# Shaping a minibinder against RsfS

The target is the ribosomal silencing factor RsfS from Nitrospirota, possibly represented here by a single domain.

Target sequence: MSVSESKAKALAVASAILDKKATDVLILHIAKLTSVADYLVIGSGDSERQARAMADHVGDVLTAQGHRPLSTEGASSAKWVVMDFGDVIVHIFQKDIREHYALERLWGDAGQIRLPEERAVKAAPPTRTATRPARTRKRV

Starting binder, 66 residues: SLKNLSLISLYRLFKSLNPAASRPNGKVSEEEKFEIFREELAKAPEDVDVPELFEISQRVAERVAQ

The target site spans strands, helices and loops. It offers nonpolar and aromatic side chains, including Val36, Trp80, Val82, Tyr101, Leu106 and Trp107, alongside acidic Glu73, Asp84 and Asp109.

All structures and effects on binding here are computed predictions, not measurements. Each candidate is made from the running best, initially the starting binder, and compared with it.

## 1. R12K

Problem: Does R12K improve predicted binding?

Solution: No; it is neither better nor worse, and the edit is not kept. In binder helix 1, Arg12 forms a salt bridge with target Asp84 and hydrogen bonds to the target backbone at Val36 and Gly86. Lysine still touches Val36 and retains the bridge and the Gly86 bond, which probably makes it an adequate substitute.

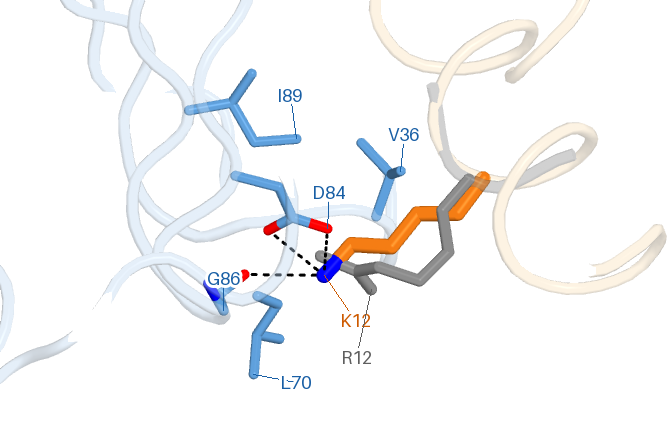
R12K near target Val36, Asp84 and Gly86, with the old side chain gray, the new one orange and target residues blue. Throughout, dashed lines are the polar contacts of just the one model drawn; a bond that most other predictions lack is treated as absent in the text.

## 2. S1Q+R12S

Problem: Is S1Q+R12S beneficial, detrimental or neutral?

Solution: Detrimental, by prediction, so it is dropped. Binder Ser1 only grazes target Glu73, whereas Arg12 has several polar contacts. The candidate cannot be placed reliably on the target. Losing arginine's reach and charge is a plausible cause, although the two edits are not separated.

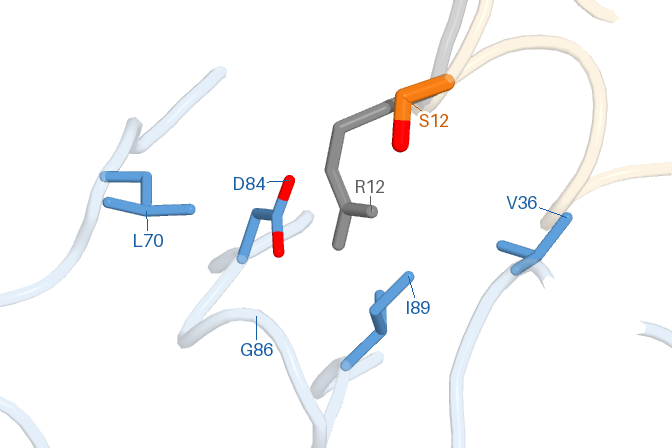
R12S near target Val36, Asp84 and Gly86.

## 3. K15L+V64I

Problem: What is K15L+V64I likely to do to binding?

Solution: It is predicted to enhance it, and this becomes the running best. In binder helix 1, Leu15 rests against target Val36 as lysine did, while position 64 in helix 3 has no lasting target contact either way. Leucine may suit the nonpolar valine better, but neither edit can take sole credit.

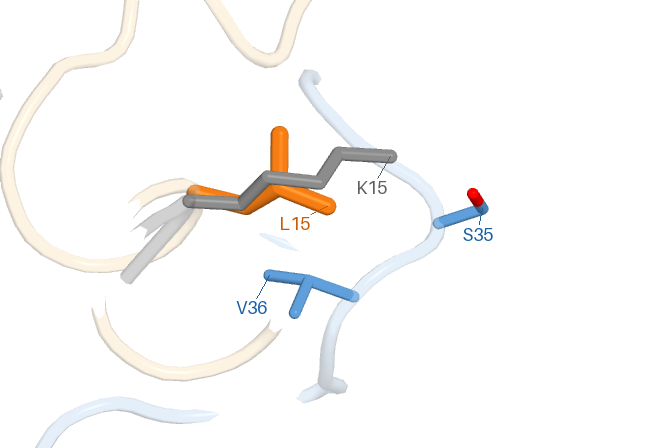
K15L beside target Ser35 and Val36.

## 4. L17E+R38K

Problem: Does L17E+R38K represent an improvement?

Solution: No, a predicted regression, and it is set aside. Leu17 in binder helix 1 lies against target Trp80; glutamate only brushes that ring and its neighbours. Position 38 in binder helix 2 stays off the interface. A charge probably suits this greasy patch poorly, despite new contacts elsewhere, including a hydrogen bond from binder Glu55 to target Tyr101.

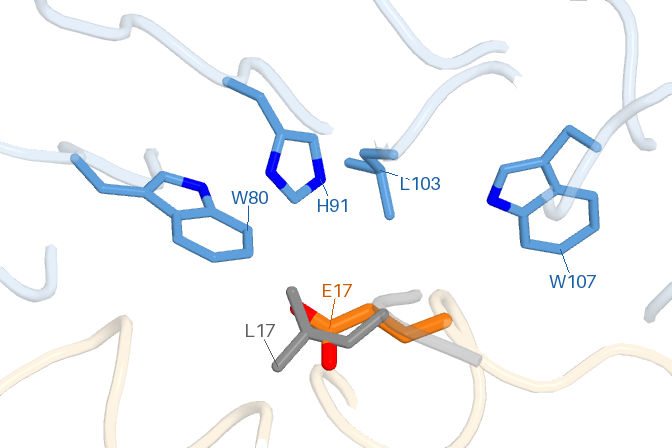
L17E among target Trp80, His91, Leu103 and Trp107.

## 5. E52D

Problem: Which label fits E52D: beneficial, detrimental or neutral?

Solution: Neutral in the prediction, so the running best stands. The edit shortens a side chain in binder helix 3 while preserving its negative charge. Neither version holds a target contact, which may be why little changes.

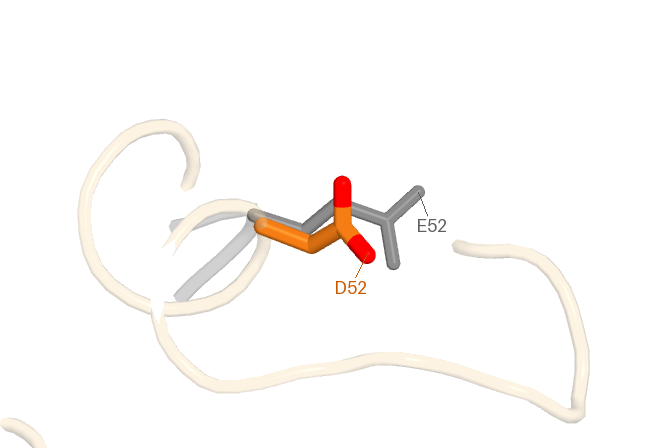
E52D, with no target residue near enough to draw.

## 6. L17F+F54L

Problem: How is L17F+F54L likely to affect binding?

Solution: It is predicted to diminish it greatly, and is discarded. Binder Leu17 and Phe54, from helices 1 and 3, both meet target Trp80, and Phe54 also reaches target Tyr101 and Leu106. The candidate has no dependable bound arrangement. Since the swap preserves overall hydrophobicity, shape probably matters at one or both positions.

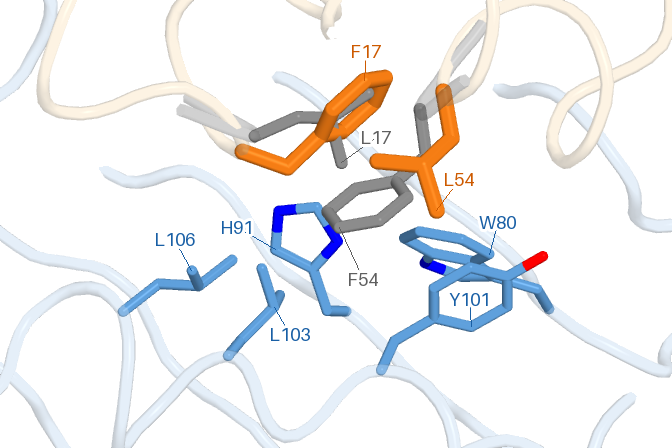
L17F+F54L near target Trp80, Tyr101 and Leu106.

## 7. D49L

Problem: Is D49L an improvement in binding?

Solution: No; predicted binding is about the same, and aspartate stays. This binder loop residue hydrogen bonds to target Ser77 in the starting design, but has no persistent contact in the running best. Leucine makes none either, suggesting that the position contributes little here.

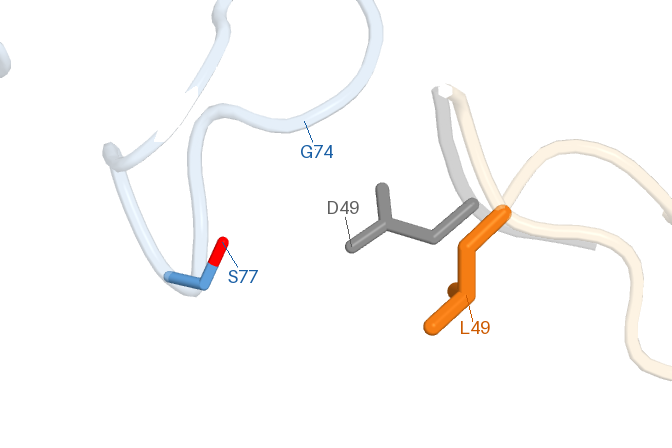
D49L near target Gly74 and Ser77.

## 8. P19F

Problem: Would you call P19F beneficial, detrimental or neutral?

Solution: Detrimental, as modelled, so proline remains. In a binder loop, Pro19 nestles against target Leu106 and Trp107. Phenylalanine keeps Trp107 but trades Leu106 for target Leu33, and binder Arg23 loses its salt bridge to target Asp109. The larger ring, or the loss of proline's rigidity, may shift the loop.

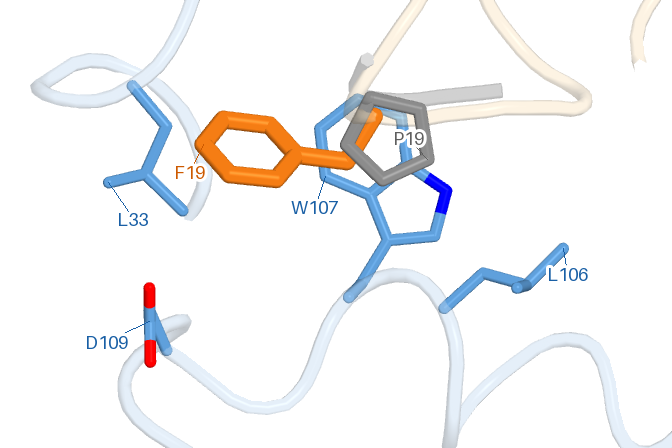
P19F among target Leu33, Leu106, Trp107 and Asp109.

## 9. N18E+F54L

Problem: What should we expect N18E+F54L to do to binding?

Solution: Weaken it sharply, the prediction says, and neither edit is kept. Binder loop residue Asn18 only skims target Trp107, while Phe54 sits against target Trp80, Tyr101 and Leu106. No trustworthy placement emerges after the edits. A second large setback involving F54L suggests that the aromatic ring matters, though both include another edit.

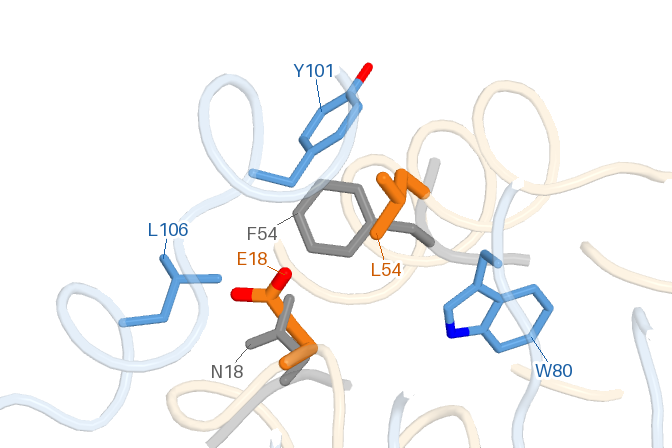
N18E+F54L with target Trp80, Tyr101 and Leu106.

## 10. R12E+P24A

Problem: Does R12E+P24A improve on the running best?

Solution: No, it is a predicted regression and is dropped. Binder Glu12 loses arginine's salt bridge and hydrogen bonds, and loop position 24 loses a faint touch on target Leu33. Binder Ser22 also gives up its backbone bond to target Thr34. Repulsion between Glu12 and target Asp84 may contribute, though P24A could share the blame.

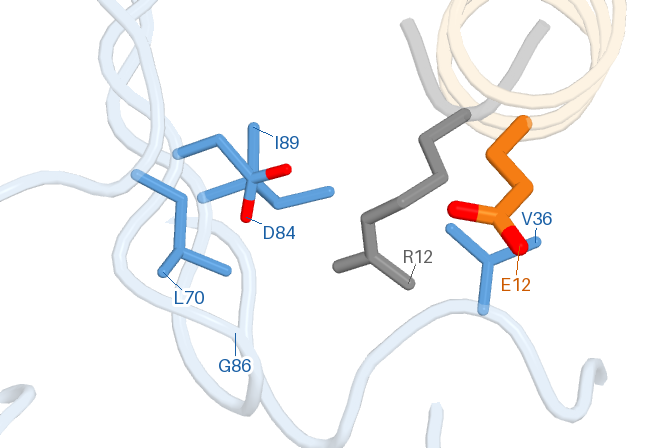
R12E near target Val36, Asp84 and Gly86.

## 11. P24D+P51W

Problem: Is P24D+P51W best labelled beneficial, detrimental or neutral?

Solution: Strongly detrimental, by prediction, so it goes no further. Pro51 in binder helix 3 touches target Tyr101; tryptophan also reaches target Lys79 and Ile97. Binder position 24 loses its light contact with target Leu33. The added contacts do not explain the result; bulk at 51 or charge at 24 may be costly.

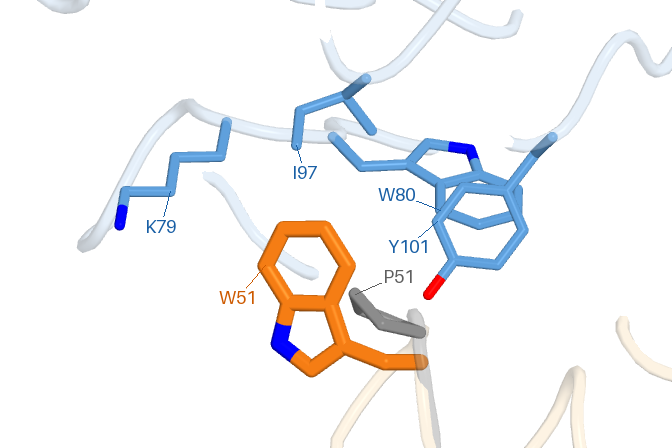
P51W among target Lys79, Trp80, Ile97 and Tyr101.

## 12. R12L

Problem: What is R12L likely to do to binding?

Solution: The prediction is weaker binding, so arginine stays. Leucine's side chain cannot pair with target Asp84 or donate hydrogen bonds, and it merely grazes target Val36. Since lysine is tolerated, this single edit suggests that binder position 12 needs positive charge with reach.

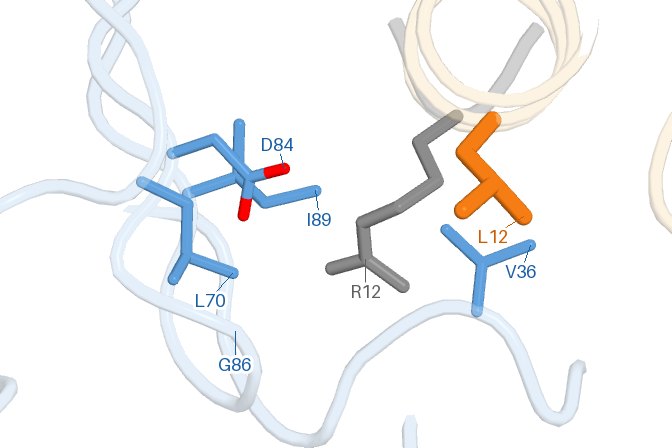
R12L near target Val36, Asp84 and Gly86.

## 13. A21V+S22A

Problem: Does A21V+S22A represent an improvement in binding?

Solution: Yes, a large predicted improvement, and it becomes the running best. In the binder loop, Ala22 retains serine's backbone hydrogen bond to target Thr34 and now fits against both Thr34 and target Trp107. Position 21 has no stable target contact before or after. Removing the hydroxyl may allow a snugger nonpolar fit, but valine could also help by shaping the loop.

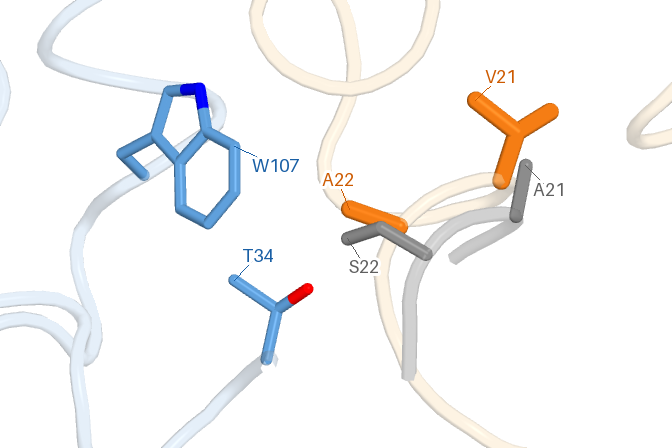
A21V+S22A beside target Thr34 and Trp107.

## 14. L17E

Problem: On its own, is L17E beneficial, detrimental or neutral?

Solution: Severely detrimental, as computed, and leucine is retained. Binder Leu17 leans on target Trp80, whereas the glutamate candidate finds no convincing position on the target. The likely cost is replacing hydrophobic packing with a charged group that prefers water.

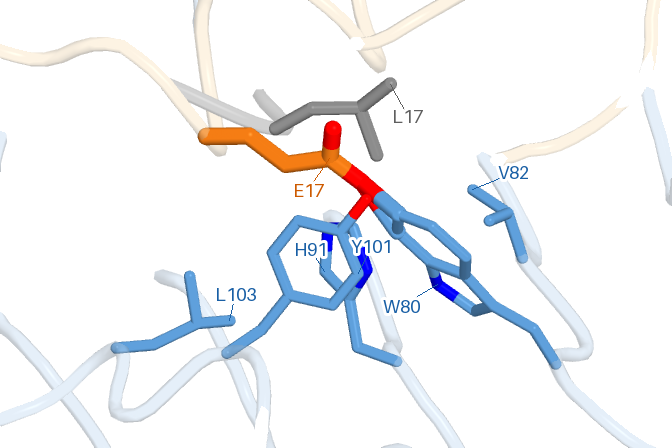
L17E among target Trp80, Val82, His91 and Leu103.

## 15. P51A

Problem: How is P51A likely to change binding?

Solution: It is expected to diminish it, so proline stays. Binder Pro51 sits against target Tyr101, but alanine scarcely reaches that residue or target Trp80. Binder hydrogen bonds from Asp49 to target Ser77 and from the Ser16 backbone to target His91 also disappear. Proline's compact ring may supply both packing and a useful backbone shape.

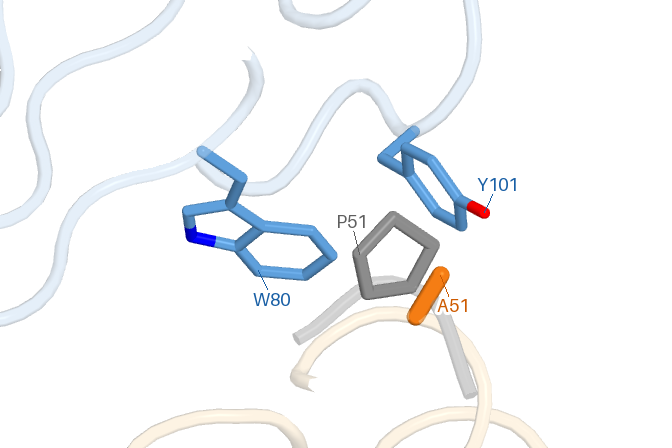
P51A beside target Trp80 and Tyr101.

## 16. L17E+R38K

Problem: Does L17E+R38K improve the present running best?

Solution: No, a predicted regression again, and it is not adopted. Binder Glu17 keeps leucine's contact with target Trp80, probably at a cost for burying charge, while binder Pro51 loses target Tyr101. The setback is smaller than with L17E alone. The contacts do not explain why, since binder position 38 stays off the interface.

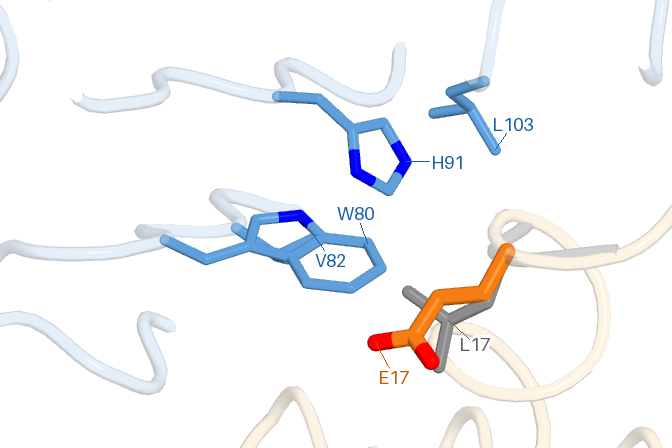
L17E near target Trp80, Val82, His91 and Leu103.

## 17. S16A+A22G

Problem: Which describes S16A+A22G: beneficial, detrimental or neutral?

Solution: Highly detrimental in the prediction, so both edits are dropped. Ser16 in binder helix 1 touches target Ile89 and hydrogen bonds to target His91 and Trp107; alanine leaves only glancing contacts. Binder Gly22 keeps the backbone bond to target Thr34 but loses alanine's packing against Thr34 and Trp107. Either loss, or glycine's flexibility, could be responsible.

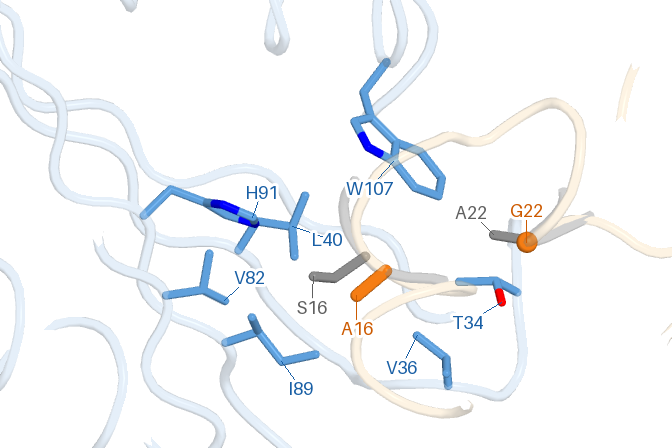
S16A+A22G among target Thr34, Ile89, His91 and Trp107.

## 18. G26P

Problem: What is G26P likely to do to binding?

Solution: It is predicted to enhance it, and this becomes the running best. Neither glycine nor proline at this binder loop position steadily touches the target, and some contacts elsewhere are lost, so the contacts do not account for the gain. Proline restricts the backbone and may hold the loop nearer its bound shape.

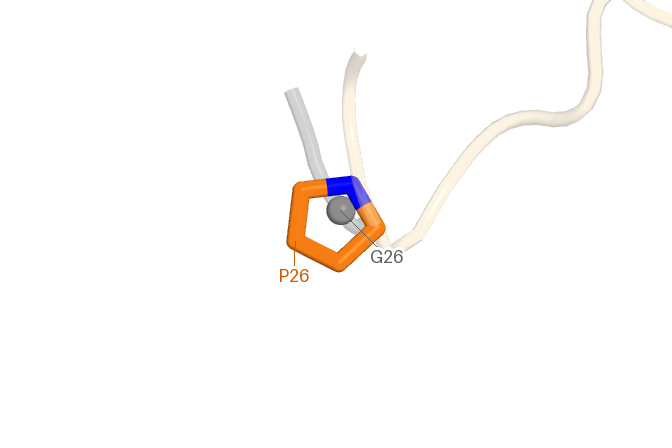
G26P, with no target residue near enough to draw.

## What this target wants from a binder

The overall best design carries K15L+A21V+S22A+G26P+V64I. Its predicted binding is far better than that of the starting binder, and its interface is modelled with confidence.

Final sequence: SLKNLSLISLYRLFLSLNPAVARPNPKVSEEEKFEIFREELAKAPEDVDVPELFEISQRVAERIAQ

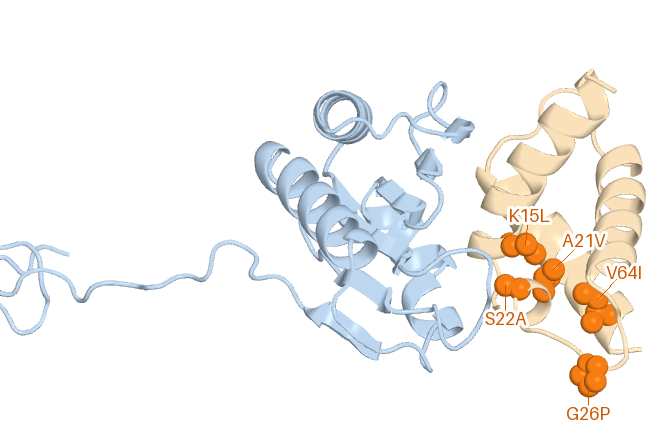
The final complex, with the target pale blue, the binder pale orange and side chains that differ from the start as orange spheres.

In binder helix 1, the predictions favor a long, positive side chain at position 12, arginine or lysine, facing target Asp84. They favor leucine at 17 against target Trp80. On evidence from paired edits, they also support leucine at 15 beside target Val36 and serine at 16 bonding to target His91.

In the following binder loop, they favor compact residues: Pro19 and Ala22 against target Trp107, with Val21 and Pro26 off the interface. Binder Arg23 adds a salt bridge to target Asp109. In binder helix 3, Val50, Pro51 and Phe54 together cover target Trp80, Val82, Tyr101 and Leu106. The predictions favor proline at 51 and probably an aromatic ring at 54, while Val50 is untested.

They disfavor removing the positive charge at binder position 12, placing an acid at 17, or putting phenylalanine at 19. Paired edits also warn against leucine at 54, tryptophan at 51, and trimming positions 16 and 22 together.